Target, a DUF192 domain-containing protein from Candidatus Aminicenantes: MCEGREVKQNIHFKLIHSKKIRNIIFSCLAFFLVLSSLECGKKKFVKIFLPDGFSITAEVAISDEERQLGLMFREKLNHDQGMIFVFKDEDFHFIWMKNMKISIDILWLDKEKRIVHIERNVPPCKKPPCASYSSKIPAMYVLEIKAGTADKNQLKLYDRLEFILK

Starting binder, a nanobody (VHH): EVQLVESGGGLVQPGGSLRLSCAASGFTFSPDELIGWVRRAPGKGEELVAYIELEGGITDYADSVKGRFTISADISKNTAYLQMNSLRVEDTAVYYCAKLRFRSVFKLDHWGQGTLVTVSS

Computed backbone of the complex, before any changes:
């Protein structure tokens, strides 16, 4: 189900004397709207278990577009909600807080799903330039959760999280 | 051709200092770039020891070097620097300069050839 992520476009139509061309333009617009609706139904979630048994329902950000958007503009995140960023390679993946509305904890995970770095209570970037954050150790995943959740669940370096993608 | 060239490595005793340089060739640094120093030691994985965001001079450091290493950049000279003070044997590594062009792409995307730093008595 789409939650209002649809981009509404103001389309300016030239006056077109040919009835046939005008009908083709309207058909293309209808087709575009259908395609946009189909793409809106593709959000994926995964359940992530912490060592203490608490679970996070995380949105999966695996495409370039999903990772670039991240949690930008979100005004609320519950303690059992988050987003997991999935990368193709272990690397020094950088996160920034541009367009964030909420504070988060950021956890970098290696390919074995162990926490290799934690940034706690990271505030939104209110004014550029925005700081970037990185794990200092190569990571395969980044988990963003509500600020304070890492401490509440006593997360430490090298704790292993449990989740299955796909 | 775009190149990053590291220099300033060498042999130094514990407690000593070295200054590494990273010069850009074939391009100029721009404010939207991030320059980082990564080290690779025998028997250990890679560590991002420091980085600088050129648009504000925002810096960050690995805990292992915090207070001892200082990263800086001079955009007019197309050069980034790593000042390493109070060197320890465990700082022995090949040090690489790398850059990231756009933060939303999330990874360092161009690397130099490295410069060796050996800290031993």
């Amino acid at each position: 189900m789409c939650e209002g992520r649809e981009v509404k476009q103001n389309i300016h139509f030239k006056l077109i004397h040919s009835k046939k061309i005008r009908n083709i333009i309207f058909s293309c617009l209808a087709f575009f709207l259908v395609l946009s609706s189909l793409e809106c139904g593709k959000k994926k979630f995964v359940k992530i278990f912490l060592p203490d048994g608490f679970s996070i329902t995380a949105e999966v950000a695996i495409s370039d577009e999903e990772r670039q958007l991240g949690l930008m503009f979100r005004e609320k995140l519950n303690h059992d909600q988050g987003m997991i960023f999935v990368f193709k390679d272990e690397d020094f993946h950088f996160i920034w807080m541009k367009n964030m509305k909420i504070s988060i904890d950021i956890l970098w995970l290696d390919k074995e799903k162990r926490i290799v770095h934690i940034e706690r209570n990271v505030p939104p970037c209110k004014k550029p330039p925005c700081a970037s954050y990185s794990s200092k150790i190569p990571a395969m995943y980044v988990l963003e959760i509500k600020a304070g959740t890492a401490d509440k669940n006593q997360l430490k370096l090298y704790d292993r999280l449990e989740f299955i993608l796909k | 051709e775009v190149q990053l060239v590291e220099s300033g490595g060498g042999l130094v005793q514990p407690g000593g200092s070295l200054r590494l340089s990273c010069a850009a060739s074939g391009f100029t640094f721009s404010p939207d770039e991030l320059i980082g120093w990564v080290r690779r030691a025998p028997g250990k994985g890679e560590e991002l020891v420091a980085y600088i965001e050129l648009e504000g001079g925002i810096t960050d450091y690995a805990d292992s070097v915090k207070g001892r290493f200082t990263i800086s950049a001079d955009i007019s000279k197309n050069t980034a620097y790593l000042q390493m003070n109070s060197l320890r044997v465990e700082d022995t590594a090949v040090y690489y300069c790398a850059k990231l062009r756009f933060r939303s792409v999330f990874k360092l995307d161009h690397w130099g050839q490295g410069t060796l730093v050996t800290v031993s008595s």

Residues are numbered sequentially along each chain, not by an antibody scheme. The site consists mostly of target loops. Target Phe94 is surrounded by binder Leu34, Leu48, Tyr51, Leu100 and Leu108, while the binder framework covers target Phe92 and Lys136. CDR2 lies along target Pro129 to Ser132, and CDR3 reaches target Trp96 and the helix carrying Arg67 and Gln68. All structures here are predictions, and each effect on binding is judged from the computed interface rather than measured. The starting binder is the first baseline.

Pro31Ser/Glu53Val/Phe102Val/Ser104Arg alters all three CDRs. Pro31 and Phe102 have no lasting contact with the target, Glu53 lies against target Ala131 and hydrogen-bonds to Ser132, and Ser104 touches target Gln68. The variant is predicted to boost binding greatly and becomes the baseline. In a shifted pose, Val102 meets target Trp96, Val53 only grazes target Ser132, and Ser31 stays free. Arg104 touches target Gln68, Met72 and Met100, forms backbone hydrogen bonds with Gln68 and Trp96, and makes a salt bridge with Glu144. Binder Arg103 also gains a salt bridge with target Asp64. A better-seated CDR3 is a plausible cause, but no single substitution can take the credit.

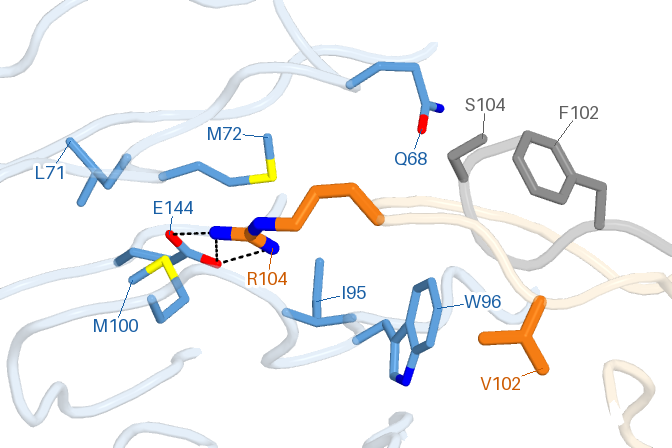
Ser104Arg and Phe102Val, with old side chains in gray, new ones in orange, and target residues including Gln68, Trp96 and Glu144 in blue. Each close-up shows one of several predicted models, with close polar atoms joined by dashes; a bond that most other predictions lack is treated as absent in the text.

Glu55Met replaces a CDR2 acid that rests on target Pro129. Predicted binding is about the same, and the baseline stays. Methionine reaches target Pro128 as well, but this extra nonpolar contact seems to be worth little.

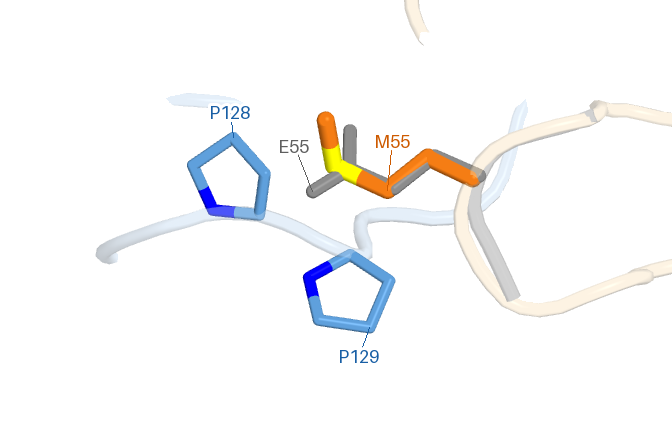
Glu55Met beside target Pro128 and Pro129.

Val102Pro changes the CDR3 residue lying against target Trp96. In silico the variant is level with the baseline, and valine is kept. Proline preserves the contact, which suggests that the loop can accept a constrained backbone here.

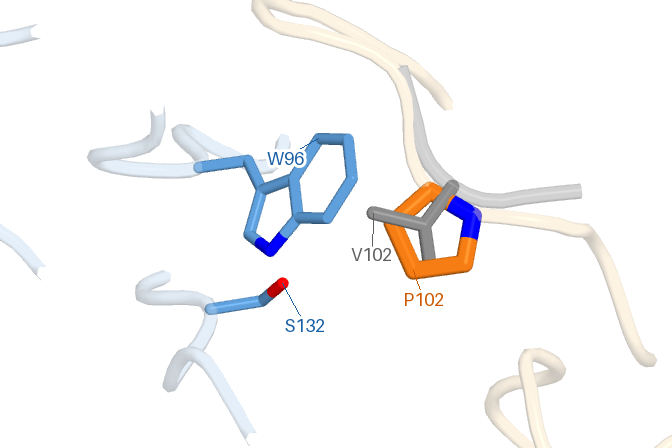
Val102Pro with target Trp96 and Ser132.

In Glu55Asp/Arg103Glu/Phe106Leu/Leu108Glu, every replaced residue contacts the target. Glu55 touches target Pro129, and Arg103 pairs with target Asp64 and leans on Gln68. Phe106 and Leu108 both press on target Phe94, with Phe106 adding a backbone hydrogen bond to it and a contact with target Ser132. This variant underperforms badly in silico and is dropped. None of the three new CDR3 residues holds a stable contact, Asp55 hardly reaches target Pro129, and binder Arg104 loses target Gln68 and Met72. An acid facing an aspartate and a charge beside a phenyl ring are both likely liabilities, though their effects cannot be separated from the other changes.

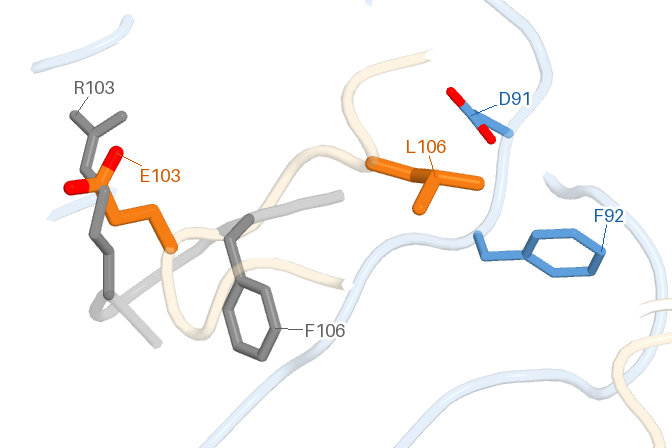
Phe106Leu and Arg103Glu with target Asp91 and Phe92, the old binder superposed on the new pose.

Leu34Ile swaps a CDR1 leucine that touches target Phe94 for its isomer. The substitution is predicted to diminish binding, so leucine stays. Isoleucine still touches the ring, and the contacts alone do not explain the loss. Branching closer to the backbone may fit this space less well.

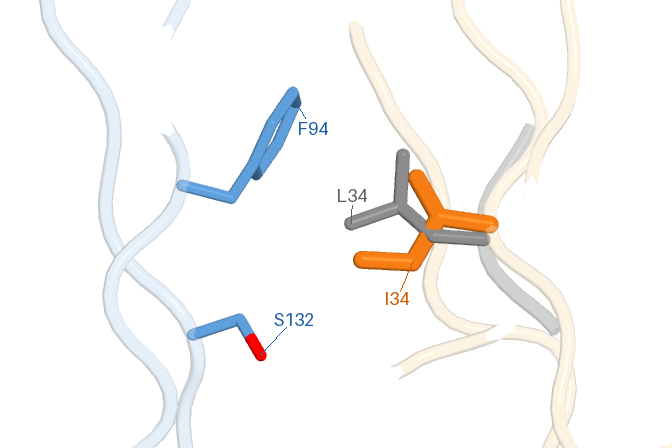
Leu34Ile next to target Phe94 and Ser132.

Arg104Lys keeps the positive charge on a residue that engages target Gln68, Met72, Trp96, Met100 and Glu144. Modelled binding hardly moves, and the baseline is unchanged. Lysine retains the salt bridge and backbone hydrogen bonds, adds a hydrogen bond to the backbone of target Trp96, and gives up target Met100. The guanidinium group of arginine therefore appears dispensable.

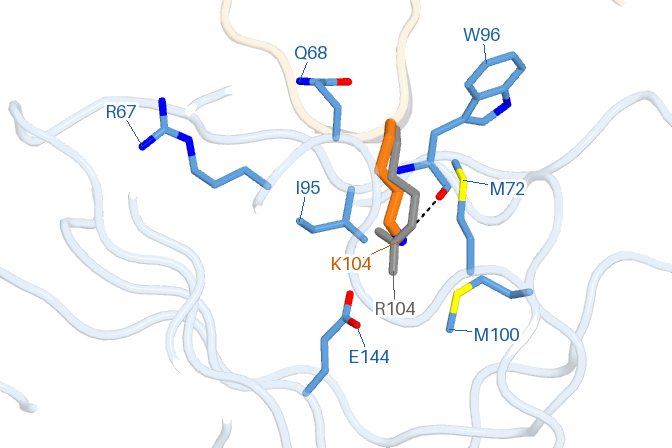
Arg104Lys among target Gln68, Met72, Trp96, Met100 and Glu144.

Val102Ile adds one carbon to the side chain facing target Trp96. The computed result is a tie, and the substitution is not adopted. Isoleucine makes the same contact as valine and proline, so a modest nonpolar side chain seems sufficient, whatever its exact shape.

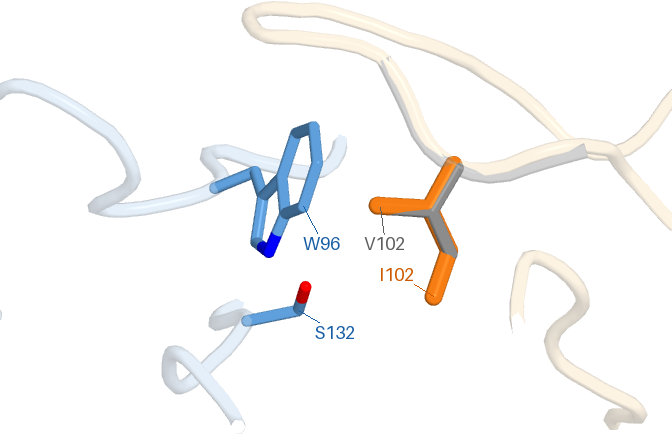
Val102Ile with target Trp96 and Ser132.

Leu34Ala/Val102Pro/Arg103Phe/Arg104Ser combines a CDR1 change with three consecutive ones in CDR3. In the baseline, Leu34 touches target Phe94, Val102 touches target Trp96, and the arginines form salt bridges with target Asp64 and Glu144. The combination is predicted to diminish binding sharply and is set aside. No reliable pose emerges, so new contacts cannot be assigned. Val102Pro is neutral alone, which points toward the other substitutions or their interplay without singling one out.

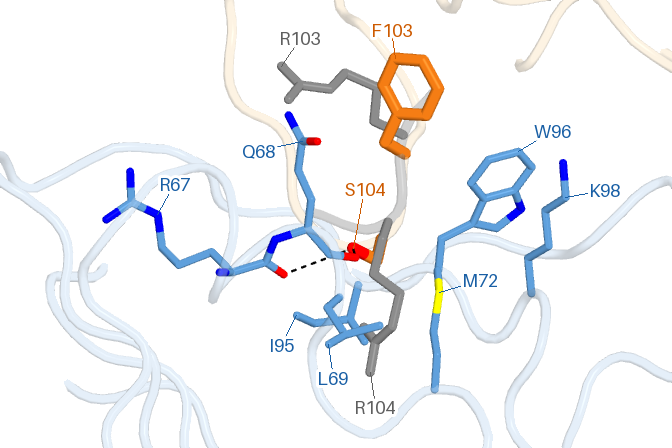
Arg104Ser and Arg103Phe with target residues including Arg67, Gln68, Met72 and Trp96.

Leu34Tyr puts an aromatic ring in place of the leucine on target Phe94. It underperforms the baseline by a wide margin in silico and is discarded. The binder can no longer be placed on the target with confidence. Together with the isoleucine result, this suggests a snug space that suits leucine and tolerates neither more bulk nor different branching.

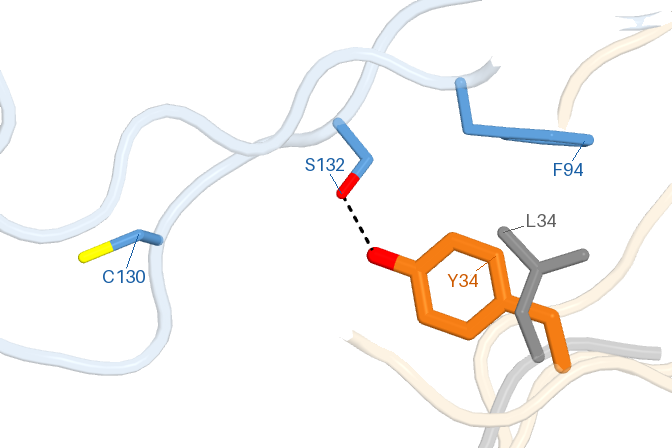
Leu34Tyr with target Phe94, Cys130 and Ser132.

Tyr51Leu/Arg103Trp/Arg104Ile/Phe106Leu exchanges two aromatics and two arginines. Tyr51 and Phe106 each touch target Phe94 and Ser132, and Tyr51 hydrogen-bonds to the backbone of the latter. The arginines contact target Gln68 and pair with Asp64 and Glu144. Predicted binding falls steeply, and the baseline stands. The pose is too uncertain to read. Losing aromatic packing and both salt bridges at once could account for the result, but their shares are unknown.

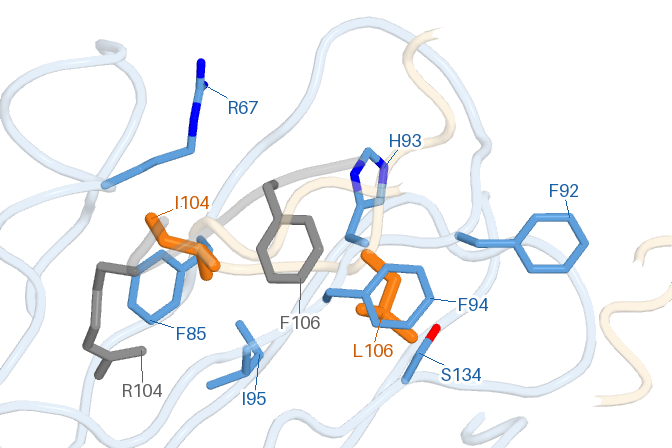
Arg104Ile and Phe106Leu, superposed on the earlier design's pose, with target residues including Arg67, Phe85, Phe94 and Ile95.

Glu55Tyr brings a ring to the CDR2 position beside target Pro129. The variant neither outperforms nor underperforms in silico, and glutamate remains. Like methionine, tyrosine spans target Pro128 and Pro129. Aromatic rings often stack well on proline, yet covering more of this patch brings no evident benefit.

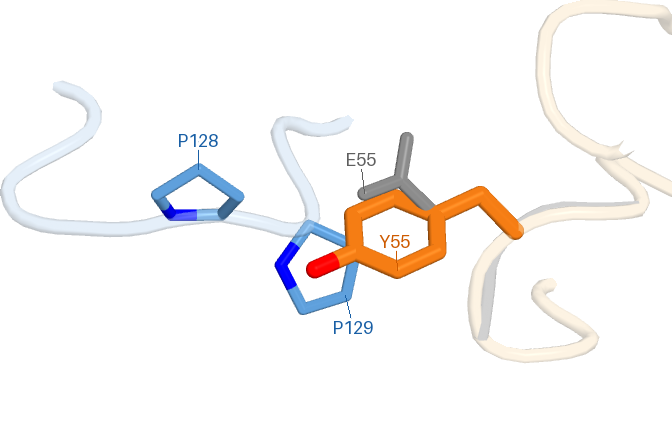
Glu55Tyr beside target Pro128 and Pro129.

Gly56Lys adds a long, charged side chain where CDR2 only brushes target Pro129. It is predicted to diminish binding greatly and is not kept. Lysine makes fuller contact with that proline, while binder Arg104 loses target Met100. These small changes do not explain so large an effect. One possibility is that the CDR2 turn needs a backbone conformation that glycine adopts most easily.

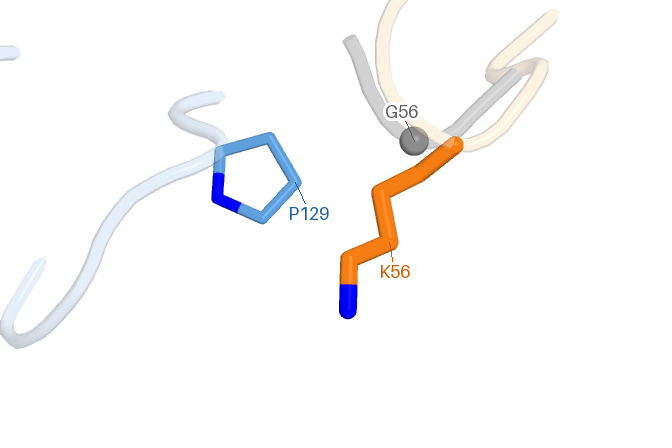
Gly56Lys next to target Pro129.

Ile58Ala/Arg103Tyr/Lys107Pro/Leu108Ser involves two nonpolar contacts and two salt bridges. Ile58 sits on target Pro129 and Leu108 on target Phe94, while Arg103 and Lys107 pair with target Asp64 and Asp91, respectively. In silico the variant falls far short of the baseline and is abandoned. It has no dependable pose. Smaller side chains, lost charges and a proline that may distort CDR3 are all candidate causes.

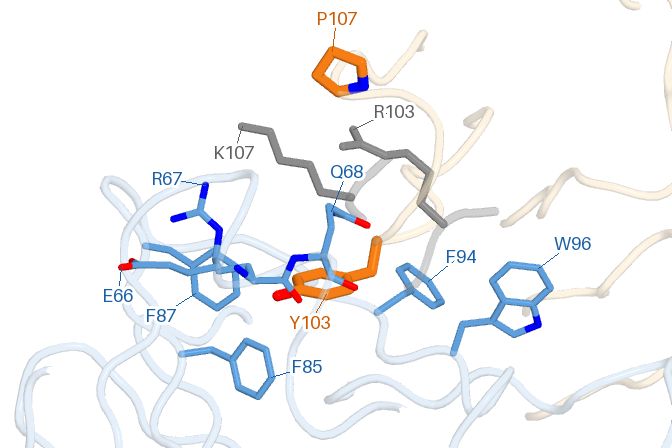
Arg103Tyr and Lys107Pro, superposed on the earlier design's pose, with target residues including Arg67, Gln68, Phe94 and Trp96.

Leu108Met changes one of the CDR3 side chains around target Phe94. Computed binding is essentially unaffected, and leucine is retained. Methionine reaches the same ring, so a flexible nonpolar residue of similar size can apparently do the same job.

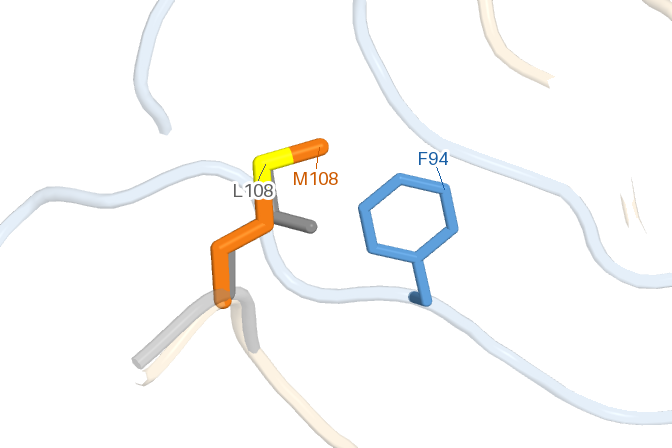
Leu108Met against target Phe94.

Glu33Tyr alters a CDR1 residue with no persistent target contact. The prediction matches the baseline, which is left as it is. Tyrosine also finds no partner, consistent with a position outside the interface even though it adjoins binder Leu34.

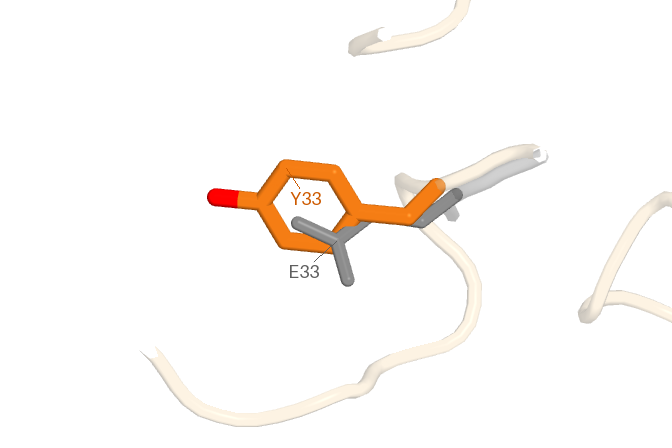
Glu33Tyr, with no target residue near enough to be drawn.

Arg104Ser, now alone, restores the starting residue. The outgoing arginine touches target Gln68, Met72 and Met100, pairs with Glu144, and has backbone hydrogen bonds with Gln68 and Trp96. The variant outperforms in silico and becomes the baseline. Serine hydrogen-bonds to both the backbone and the side chain of target Gln68, and it nestles against target Trp96 while keeping that backbone bond. Binder Ile58 gains target Ala131, and binder Arg103 loses its salt bridge with target Asp64. Short-range hydrogen bonds may suit this spot better than a long, flexible side chain reaching for a charge. The result also suggests that serine was not by itself the problem in Leu34Ala/Val102Pro/Arg103Phe/Arg104Ser.

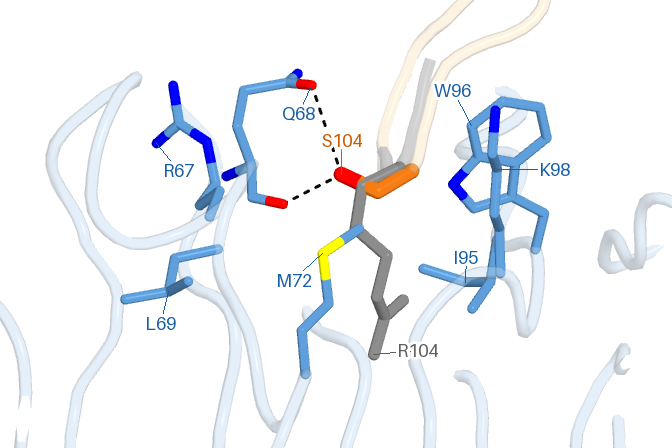
Arg104Ser with target residues including Gln68, Met72, Ile95 and Trp96.

Leu100Gly removes a CDR3 side chain that touches target Phe94. The substitution is predicted to boost binding and is carried into the baseline. Glycine has no lasting target contact, but binder Arg103 recovers its salt bridge with target Asp64, and binder Phe106 gains contact with target Ser132. The benefit is probably indirect, with extra room or backbone freedom letting the rest of CDR3 settle.

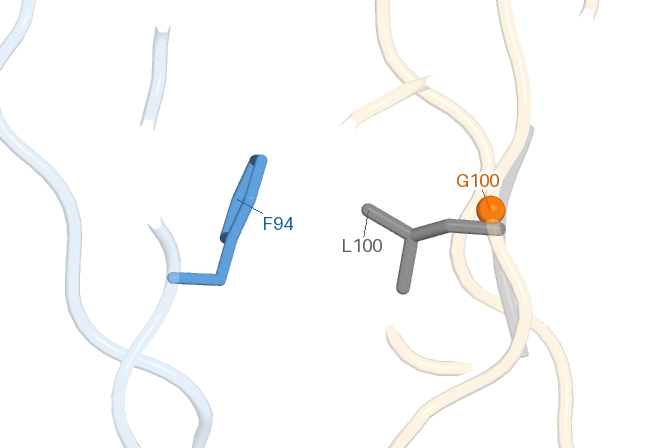
Leu100Gly near target Phe94.

Val53Glu returns the starting glutamate to a CDR2 position where valine only skims target Cys130 and Ser132. Predicted binding is about equal, so valine stays. Glutamate lies against target Ala131 and Ser132 and hydrogen-bonds to the serine's backbone and side chain, while binder Tyr51 loses its packing there. That loss, or the cost of stripping water from an acid, may offset the new bonds.

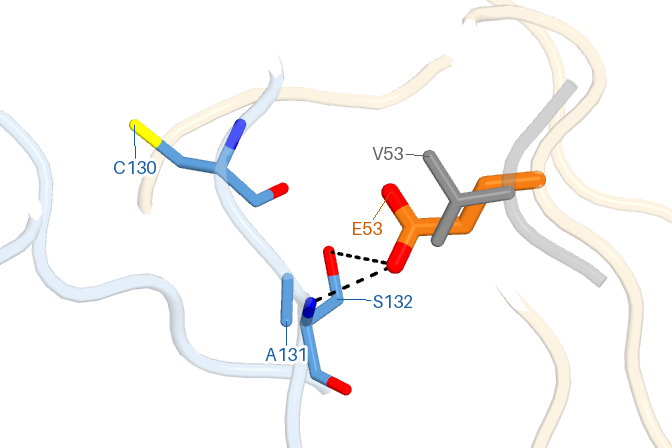
Val53Glu beside target Cys130, Ala131 and Ser132.

The best-ranked design overall: EVQLVESGGGLVQPGGSLRLSCAASGFTFSSDELIGWVRRAPGKGEELVAYIVLEGGITDYADSVKGRFTISADISKNTAYLQMNSLRVEDTAVYYCAKGRVRSVFKLDHWGQGTLVTVSS

It differs from the start by Pro31Ser/Glu53Val/Leu100Gly/Phe102Val and far outperforms it in silico, with a confidently modelled interface. Of these substitutions, only Leu100Gly shows a benefit in isolation. Restoring the starting residue at position 53 or 104 costs nothing, which hints that Phe102Val or Pro31Ser underlies the first gain, although neither is tested alone.

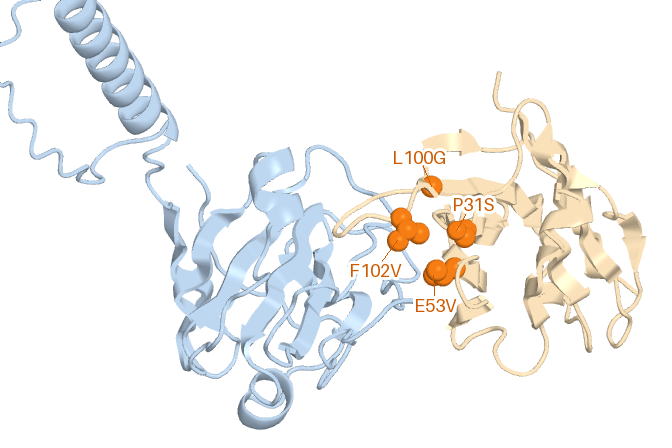
The whole final complex, with the target in pale blue, the binder in pale orange, and side chains that differ from the start as orange spheres.

The predictions favor a binder that encloses target Phe94 in well-fitted nonpolar side chains: leucine at 34 and 48, leucine or methionine at 108, and the rings of Tyr51 and Phe106, though these two are varied only in combinations. Binder framework residues Val38, Glu46 and Leu48 cover target Phe92, and binder Asp60 pairs with target Lys136, roles inferred from the model alone. In CDR3, the favored pattern is glycine at 100, a modest nonpolar residue at 102 against target Trp96, and serine at 104 hydrogen-bonding to target Gln68. Binder Val105 rests on target Phe85, Phe87 and Ile95, the backbone on either side of it bonds to target Trp96 and Phe94, and positive residues at binder 103 and 107 meet target Asp64 and Asp91.

Binder positions 33, 53 and 55 tolerate the single substitutions tried, and added contacts at 53 or 55 bring no predicted gain. The predictions argue against isoleucine or tyrosine at 34, lysine in place of Gly56, and combinations that remove the positive charges of CDR3 together with the packing around target Phe94.